Interviewer: The target is a bacterial four helix bundle protein: MAKIERFEDIDAWQKGRELTKIIYKLTAQGDIAKDFALKDQLRRASISIMANIAEGFEREGNKEFKQFLAMAKGSVGELKSHLYVALDSSRMSQQDFNQLMGLANETSRLIAGFLRYLKDSDHKGSKFK

The starting nanobody, numbered sequentially like the target, is: EVQLVESGGGLVQPGGSLRLSCAASGFDFDDYNMSWVRQAPGKGLEWVATIRSDSGSTDYVDSVKGRFTISRDNAKKSLYLQMNSLRAEDTAVYYCARGMYIPGMGGYRGQGTLVTVSS

Predicted structure:
Amino acid sequence: MAKIERFEDIDAWQKGRELTKIIYKLTAQGDIAKDFALKDQLRRASISIMANIAEGFEREGNKEFKQFLAMAKGSVGELKSHLYVALDSSRMSQQDFNQLMGLANETSRLIAGFLRYLKDSDHKGSKFK
Amino acid sequence: EVQLVESGGGLVQPGGSLRLSCAASGFDFDDYNMSWVRQAPGKGLEWVATIRSDSGSTDYVDSVKGRFTISRDNAKKSLYLQMNSLRAEDTAVYYCARGMYIPGMGGYRGQGTLVTVSS
Repeated sequence: MAKIERFEDIDAWQKGRELTKIIYKLTAQGDIAKDFALKDQLRRASISIMANIAEGFEREGNKEFKQFLAMAKGSVGELKSHLYVALDSSRMSQQDFNQLMGLANETSRLIAGFLRYLKDSDHKGSKFK
Repeated sequence: EVQLVESGGGLVQPGGSLRLSCAASGFDFDDYNMSWVRQAPGKGLEWVATIRSDSGSTDYVDSVKGRFTISRDNAKKSLYLQMNSLRAEDTAVYYCARGMYIPGMGGYRGQGTLVTVSS
């Protein structure tokens, strides 16, 4: 495997970036743009995914990194819950909901896979800072 | 909807060269790291090379350094592997993969293209 030298190298971060771009695009127009509380919640949850992955990488030790990855995974769960609110309140189309839910599920899977990798490689090659 | 389609494999003599191509669609290719992995007959998947999305920097497994070159063309949404000085042990199915390719973690890869290096 190539060495992960920067948090931008992390696949889960790159997927979270794609998810955040789409969240901002979709919440900038239509009925959801006028629902400031829901728009804010969606945007904050998506940003938190990226931020937790980046912060975990920048801290020392694999144990702390795993802690932040778990927090990032929690933020994915929060985002998914808000997506149901957006769908059920007719702020979001079924098509957009399916797209975002798919991206959120893939992001969660990538975080979980990275957590498993860190668990398996604790002895060597585990420092990223 | 993510699709990766490899091509360019074939039969080649030791010391020969091949250029593999991978056409990507269904995702924002420019924003993702891309890798080549290979599977030799009866063996598991082996990471070969990665090219990073932002910096364009590359990494290779030691056994191919100096012989293989990974590159990408973001305008064509394509990934390439130039393979020179081929050896019998390079015989494998080569797969284009999205990401850094972490062992044991599933991900998107194509159906592969066969490279056979034989006299």

Designer: Every structure and binding outcome here is computed, not measured.

Interviewer: After R52Q, does the binder bind the target more or less avidly?

Designer: Far less avidly, the prediction says. In CDR2, binder Arg52 forms a salt bridge with target Asp9 and a hydrogen bond to the backbone of target Lys3. Glutamine is shorter and uncharged, so it probably cannot do both jobs, though the mutant has no reliable pose to confirm that.

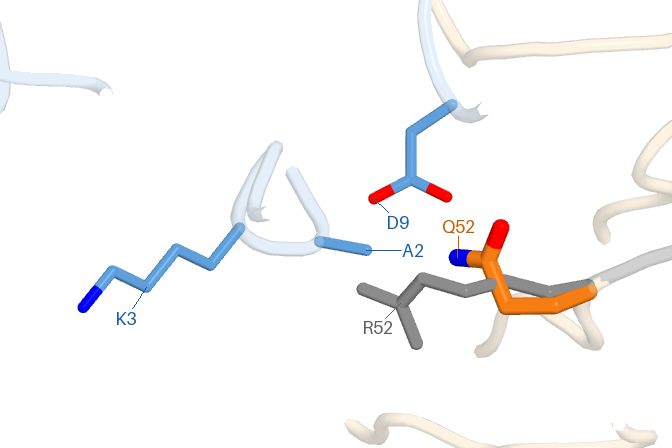
R52Q laid onto the earlier pose near target Ala2, Lys3 and Asp9, with the old side chain gray, the new one orange and target residues blue. The close-ups each come from a single predicted structure, whose polar contacts are dashed; only those that persist from model to model count as bonds in the text.

Interviewer: Verdict on M105L?

Designer: Neutral, as modelled. Leucine rests against target Gly113 as methionine does, suggesting that either hydrophobic side chain can cover this spot. Binder Arg52 gains a salt bridge to target Glu5, while binder Gly106 loses its backbone hydrogen bond to target Arg109. The starting design remains the baseline.

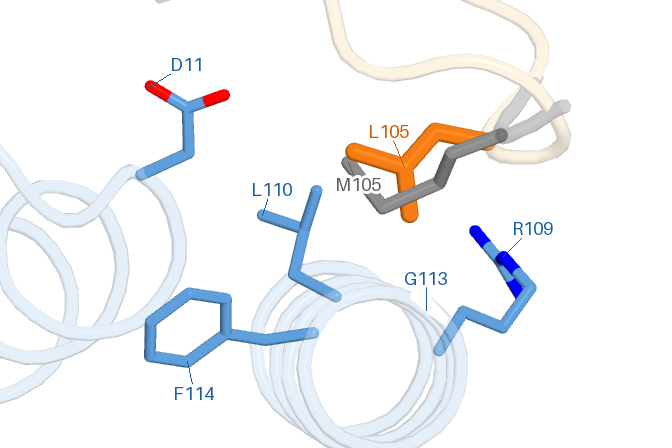
M105L near target Arg109, Leu110, Gly113 and Phe114.

Interviewer: Does Y108W render the binder less effective at binding the target?

Designer: Yes, it is predicted to be much less effective. Binder Tyr108 lies against target Glu106. With tryptophan, the binder cannot be placed with confidence, perhaps because the larger ring fits poorly there.

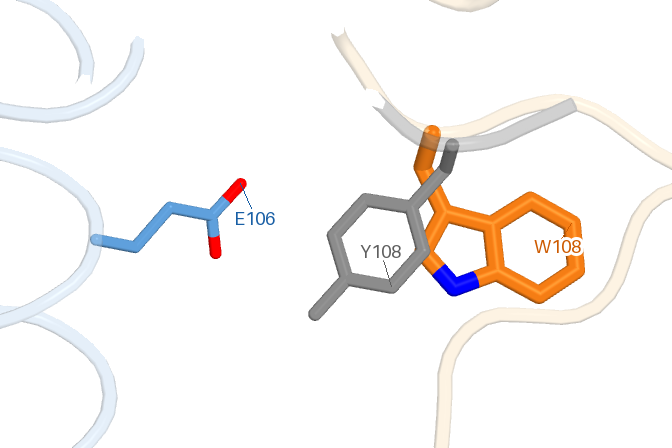
Y108W beside target Glu106.

Interviewer: Is M100L tolerated without loss of affinity?

Designer: No, predicted affinity falls sharply. In CDR3, binder Met100 nestles against target Ala2, Asp9 and Asp11, and its backbone hydrogen bonds to that last residue. The mutant's pose is uncertain, but branched leucine may not fit where flexible methionine does.

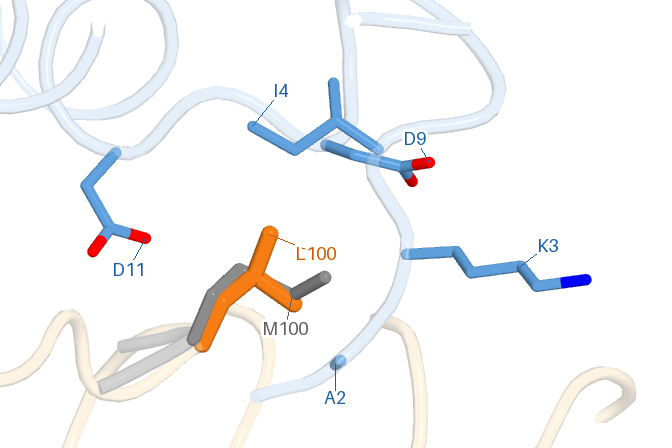
M100L among target Ala2, Asp9 and Asp11.

Interviewer: After D54Y, is binding more or less avid?

Designer: More avid, according to the model. Binder Asp54 forms salt bridges with target Arg6 and Arg17. Tyrosine gives these up and leans against Arg6 instead, while binder Pro103 loses contact with target Met1. A broad ring may be worth more here than the charge pairs. This mutant becomes the baseline.

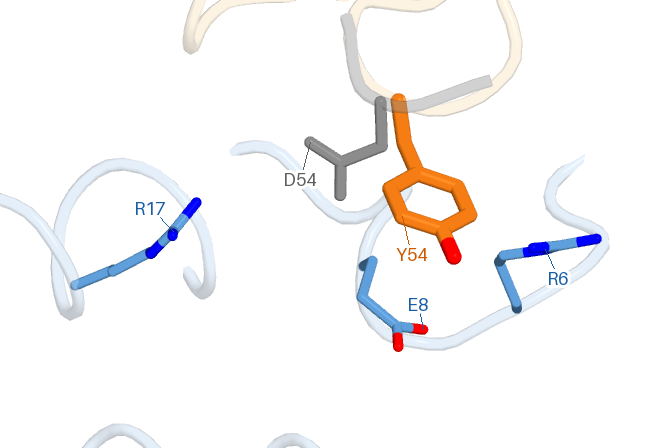
D54Y near target Arg6, Glu8 and Arg17.

Interviewer: What is the verdict on G107E?

Designer: Computed as neutral. Binder Gly107 only grazes target Arg109, and glutamate makes a salt bridge to it. However, binder Arg98 loses its bridge to target Glu106, so the changes may cancel. The baseline keeps glycine.

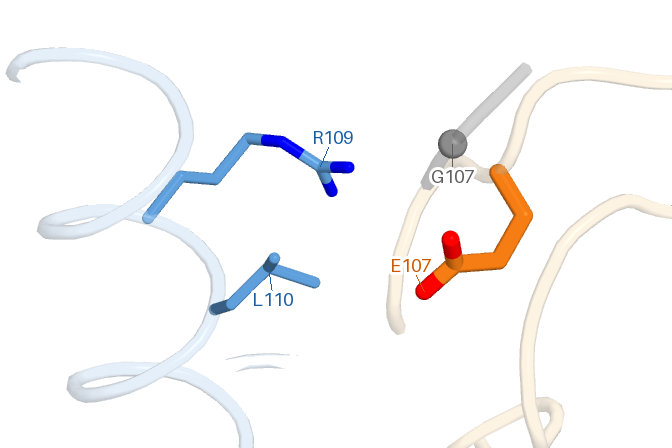
G107E beside target Arg109 and Leu110.

Interviewer: Does Y32H make the binder less effective?

Designer: No, it is expected to bind about equally well. In CDR1, binder Tyr32 lies along target Gln14 and Lys15 and hydrogen bonds to target Lys15 and Glu18. Histidine keeps only the Lys15 bond, and binder Asp31 loses its salt bridge to target Lys21. New contacts may compensate: binder Ser57, Met100 and Pro103 reach target Glu5, Ile4 and Tyr117, respectively. Tyrosine stays.

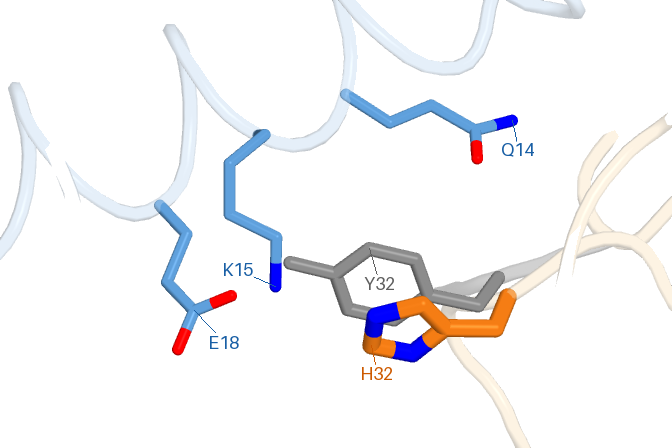
Y32H facing target Gln14, Lys15 and Glu18.

Interviewer: Is N33H tolerated without losing affinity?

Designer: No, the predicted loss is large. Binder Asn33 hydrogen bonds to the backbone of target Asp9 and holds target Gln14 through both side chain and backbone. No dependable pose emerges with histidine, whose ring may be too bulky for that network.

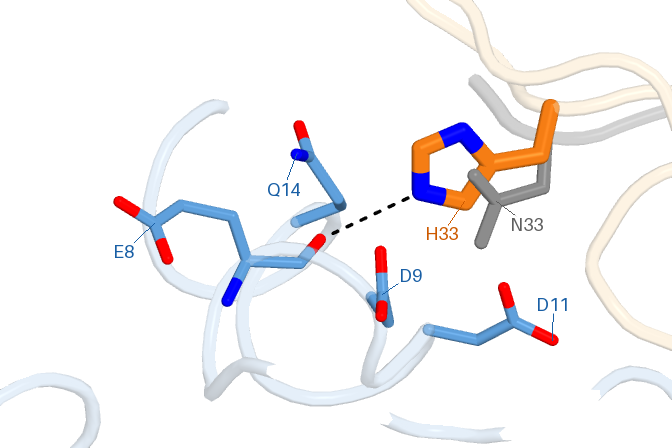
N33H near target Asp9, Asp11 and Gln14.

Interviewer: With R98L, does the binder hold on more or less avidly?

Designer: More avidly, the model suggests. Binder Arg98 pairs with target Glu106 but also sits near the positive charge of target Lys15. Leucine makes no lasting contact with the target, so relief from repulsion plausibly outweighs the lost salt bridge. R98L joins D54Y in the baseline.

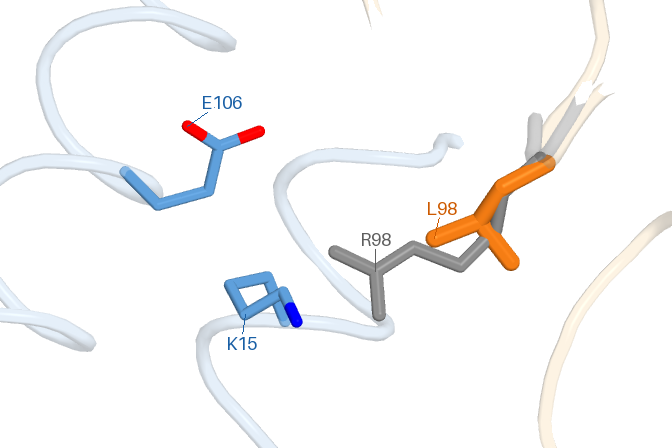
R98L with target Lys15 and Glu106.

Interviewer: Verdict on M100I?

Designer: Detrimental, as predicted. Isoleucine preserves the backbone hydrogen bond to target Asp11 but trades methionine's packing against target Ala2 and Asp11 for target Ile4. Binder Asp31 adds a backbone bond to target Gln14, which apparently does not make up for the altered fit.

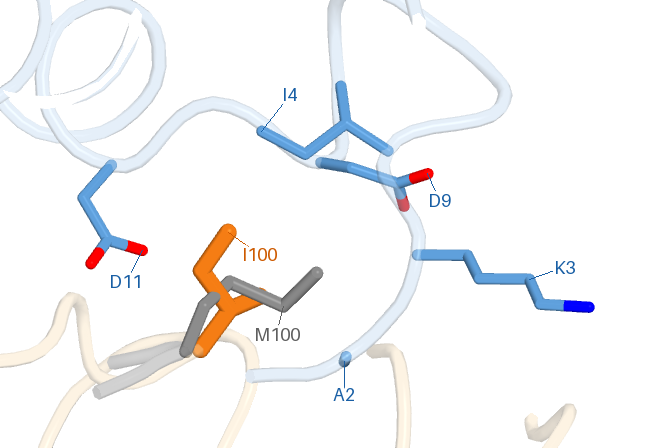
M100I among target Ala2, Ile4 and Asp11.

Interviewer: Does Y101H render the binder less effective?

Designer: No, it is predicted to bind more effectively. Both tyrosine and histidine merely brush target Met1 and Asp11. Binder Pro103 gains contact with target Tyr117, so CDR3 may settle differently, but the mutated residue's own contacts do not explain the gain. Y101H is carried into the baseline.

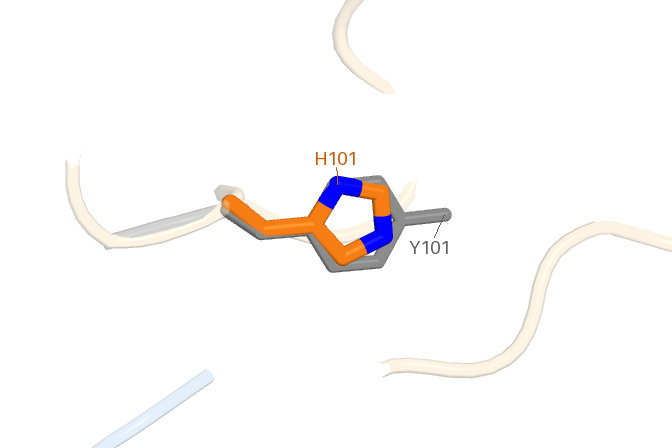
Y101H, with no target residue close enough to be drawn.

Interviewer: Is R52H tolerated with affinity intact?

Designer: No, much of the modelled affinity is lost. Histidine still touches target Asp9 and hydrogen bonds to it, but the salt bridge and the bond to the target's Lys3 backbone disappear. Binder Met105 also loses contact with target Arg109. Together with R52Q, this suggests that arginine's reach and charge both matter.

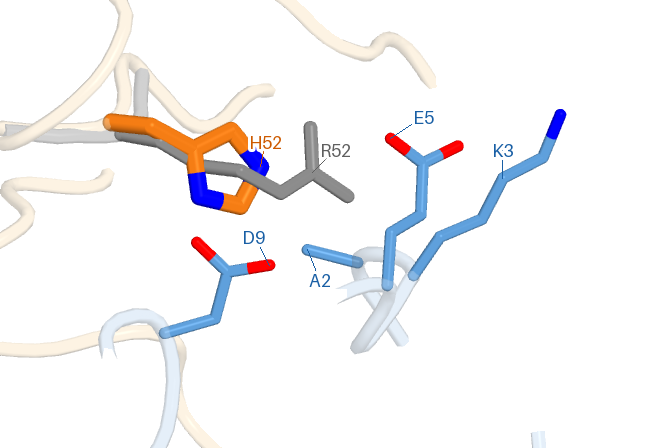
R52H near target Lys3, Glu5 and Asp9.

Interviewer: After M100I on the baseline that now carries Y101H, is binding more or less avid?

Designer: Less avid again, by prediction. Isoleucine keeps the contacts with target Ala2 and Ile4 and adds target Met1. It stops packing against target Asp11, although the backbone bond survives, and binder Asn33 loses its hydrogen bond to that aspartate. Lost packing at target Asp11 is common to both isoleucine mutants and may be the cause.

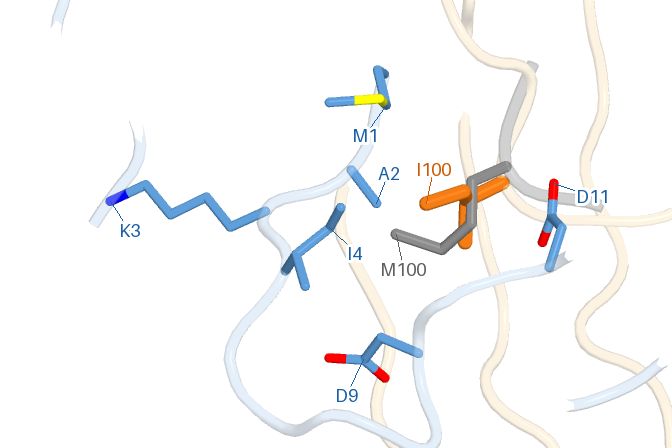
M100I near target Met1, Ala2, Ile4 and Asp11.

Interviewer: And the verdict on Y32Q?

Designer: Strongly detrimental in the model. Glutamine scarcely reaches target Gln14, Lys15 and Glu18, forfeiting tyrosine's packing and hydrogen bonds. Binder Asn33, Asp59 and Pro103 also lose contacts with target Asp11, Ala2 and Tyr117, respectively. Since histidine is tolerated on an earlier baseline, an aromatic ring may be what this position needs.

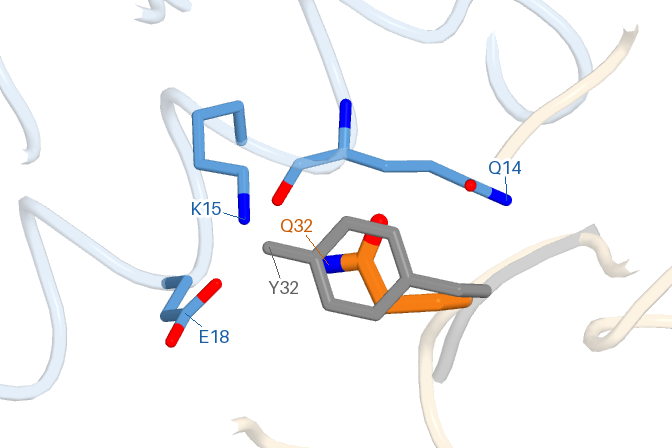
Y32Q facing target Gln14, Lys15 and Glu18.

Interviewer: Does N33D leave the binder less effective at binding?

Designer: Yes, far less effective by prediction, and without a trustworthy pose. Binder Asn33 bonds to target Asp9, Asp11 and Gln14 in this baseline. Aspartate is similar in size, but its side chain cannot donate hydrogen bonds, and its charge probably repels the two target aspartates.

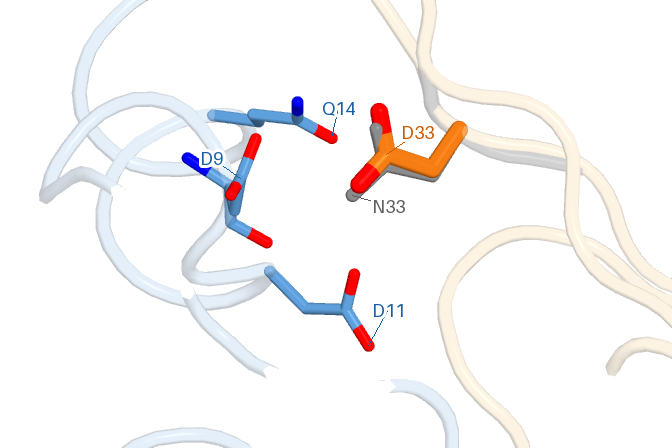
N33D laid onto the earlier pose near target Asp9, Asp11 and Gln14.

Interviewer: Does the current baseline tolerate Y108W without loss of affinity?

Designer: No, computed affinity again drops steeply. Tryptophan hardly meets target Glu106, where tyrosine sits snugly. Binder Asn33 loses its bond to target Asp11, while binder Asp31 gains a backbone bond to target Gln14. Losses on two baselines suggest that the larger ring suits this site poorly.

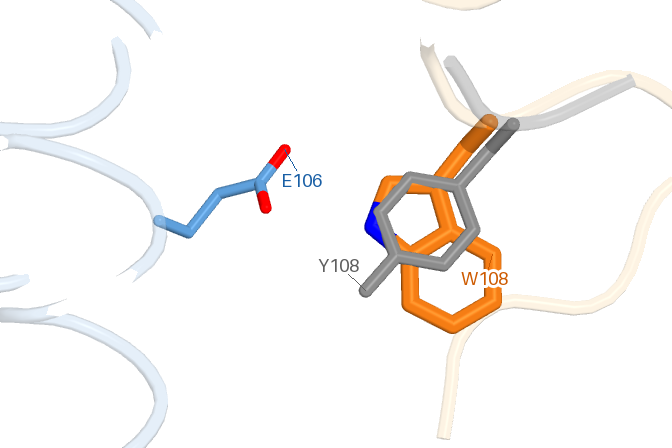
Y108W next to target Glu106.

Interviewer: After G99S, does the binder bind more or less avidly?

Designer: Far less avidly, as modelled. Binder Gly99 only skims target Asp11, and the mutant's placement is unreliable, so contacts offer little explanation. The loop may need glycine's backbone freedom or lack room for a side chain.

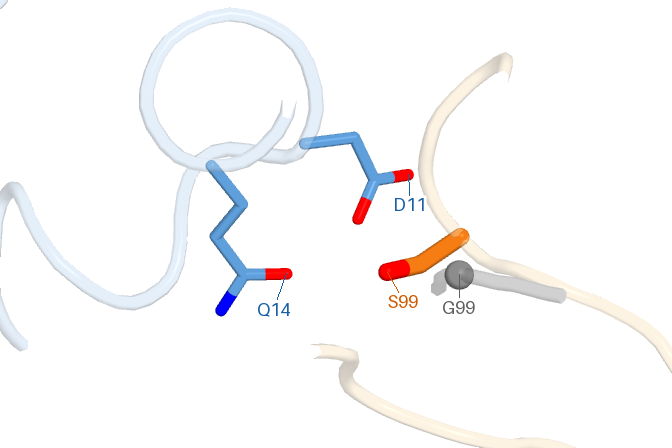
G99S laid onto the earlier pose near target Asp11 and Gln14.

Interviewer: Which design is best overall?

Designer: The one carrying D54Y, R98L and Y101H. It has a confidently modelled interface and is predicted to bind far better than the start: EVQLVESGGGLVQPGGSLRLSCAASGFDFDDYNMSWVRQAPGKGLEWVATIRSYSGSTDYVDSVKGRFTISRDNAKKSLYLQMNSLRAEDTAVYYCALGMHIPGMGGYRGQGTLVTVSS

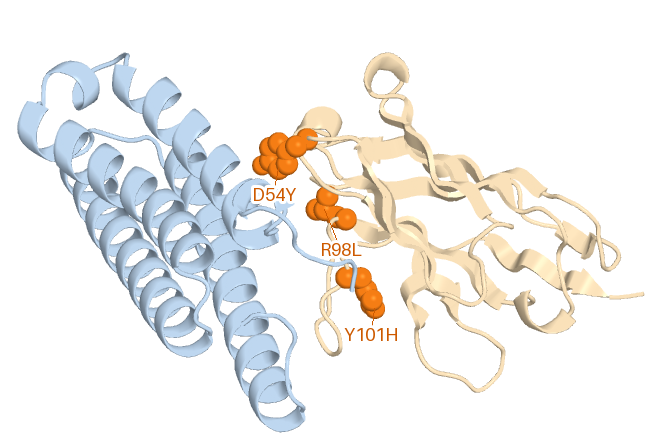
The whole final complex, with the target pale blue, the binder pale orange and the D54Y, R98L and Y101H side chains as orange spheres.

Interviewer: What does this target want from a binder?

Designer: The predictions favor a close fit around the target's N-terminal loop and the helix that follows. On the binder, that means long, positive Arg52 for target Asp9, the neutral amide of Asn33 for target Asp9, Asp11 and Gln14, and unbranched Met100 against target Ala2, Ile4 and Asp11. They also favor a ring at binder position 32, glycine at 99 and tyrosine at 108, beside target Glu106.

Predicted binding improves with tyrosine at binder position 54, which rests against target Glu8 in the final model, uncharged leucine at 98 and histidine at 101. Position 105 accepts methionine or leucine, and an extra salt bridge from 107 brings no clear gain. The predictions argue against branching at 100, added bulk at 33, 99 or 108, a negative charge at 33 and a shorter side chain at 52, and they suggest keeping positive charge away from target Lys15.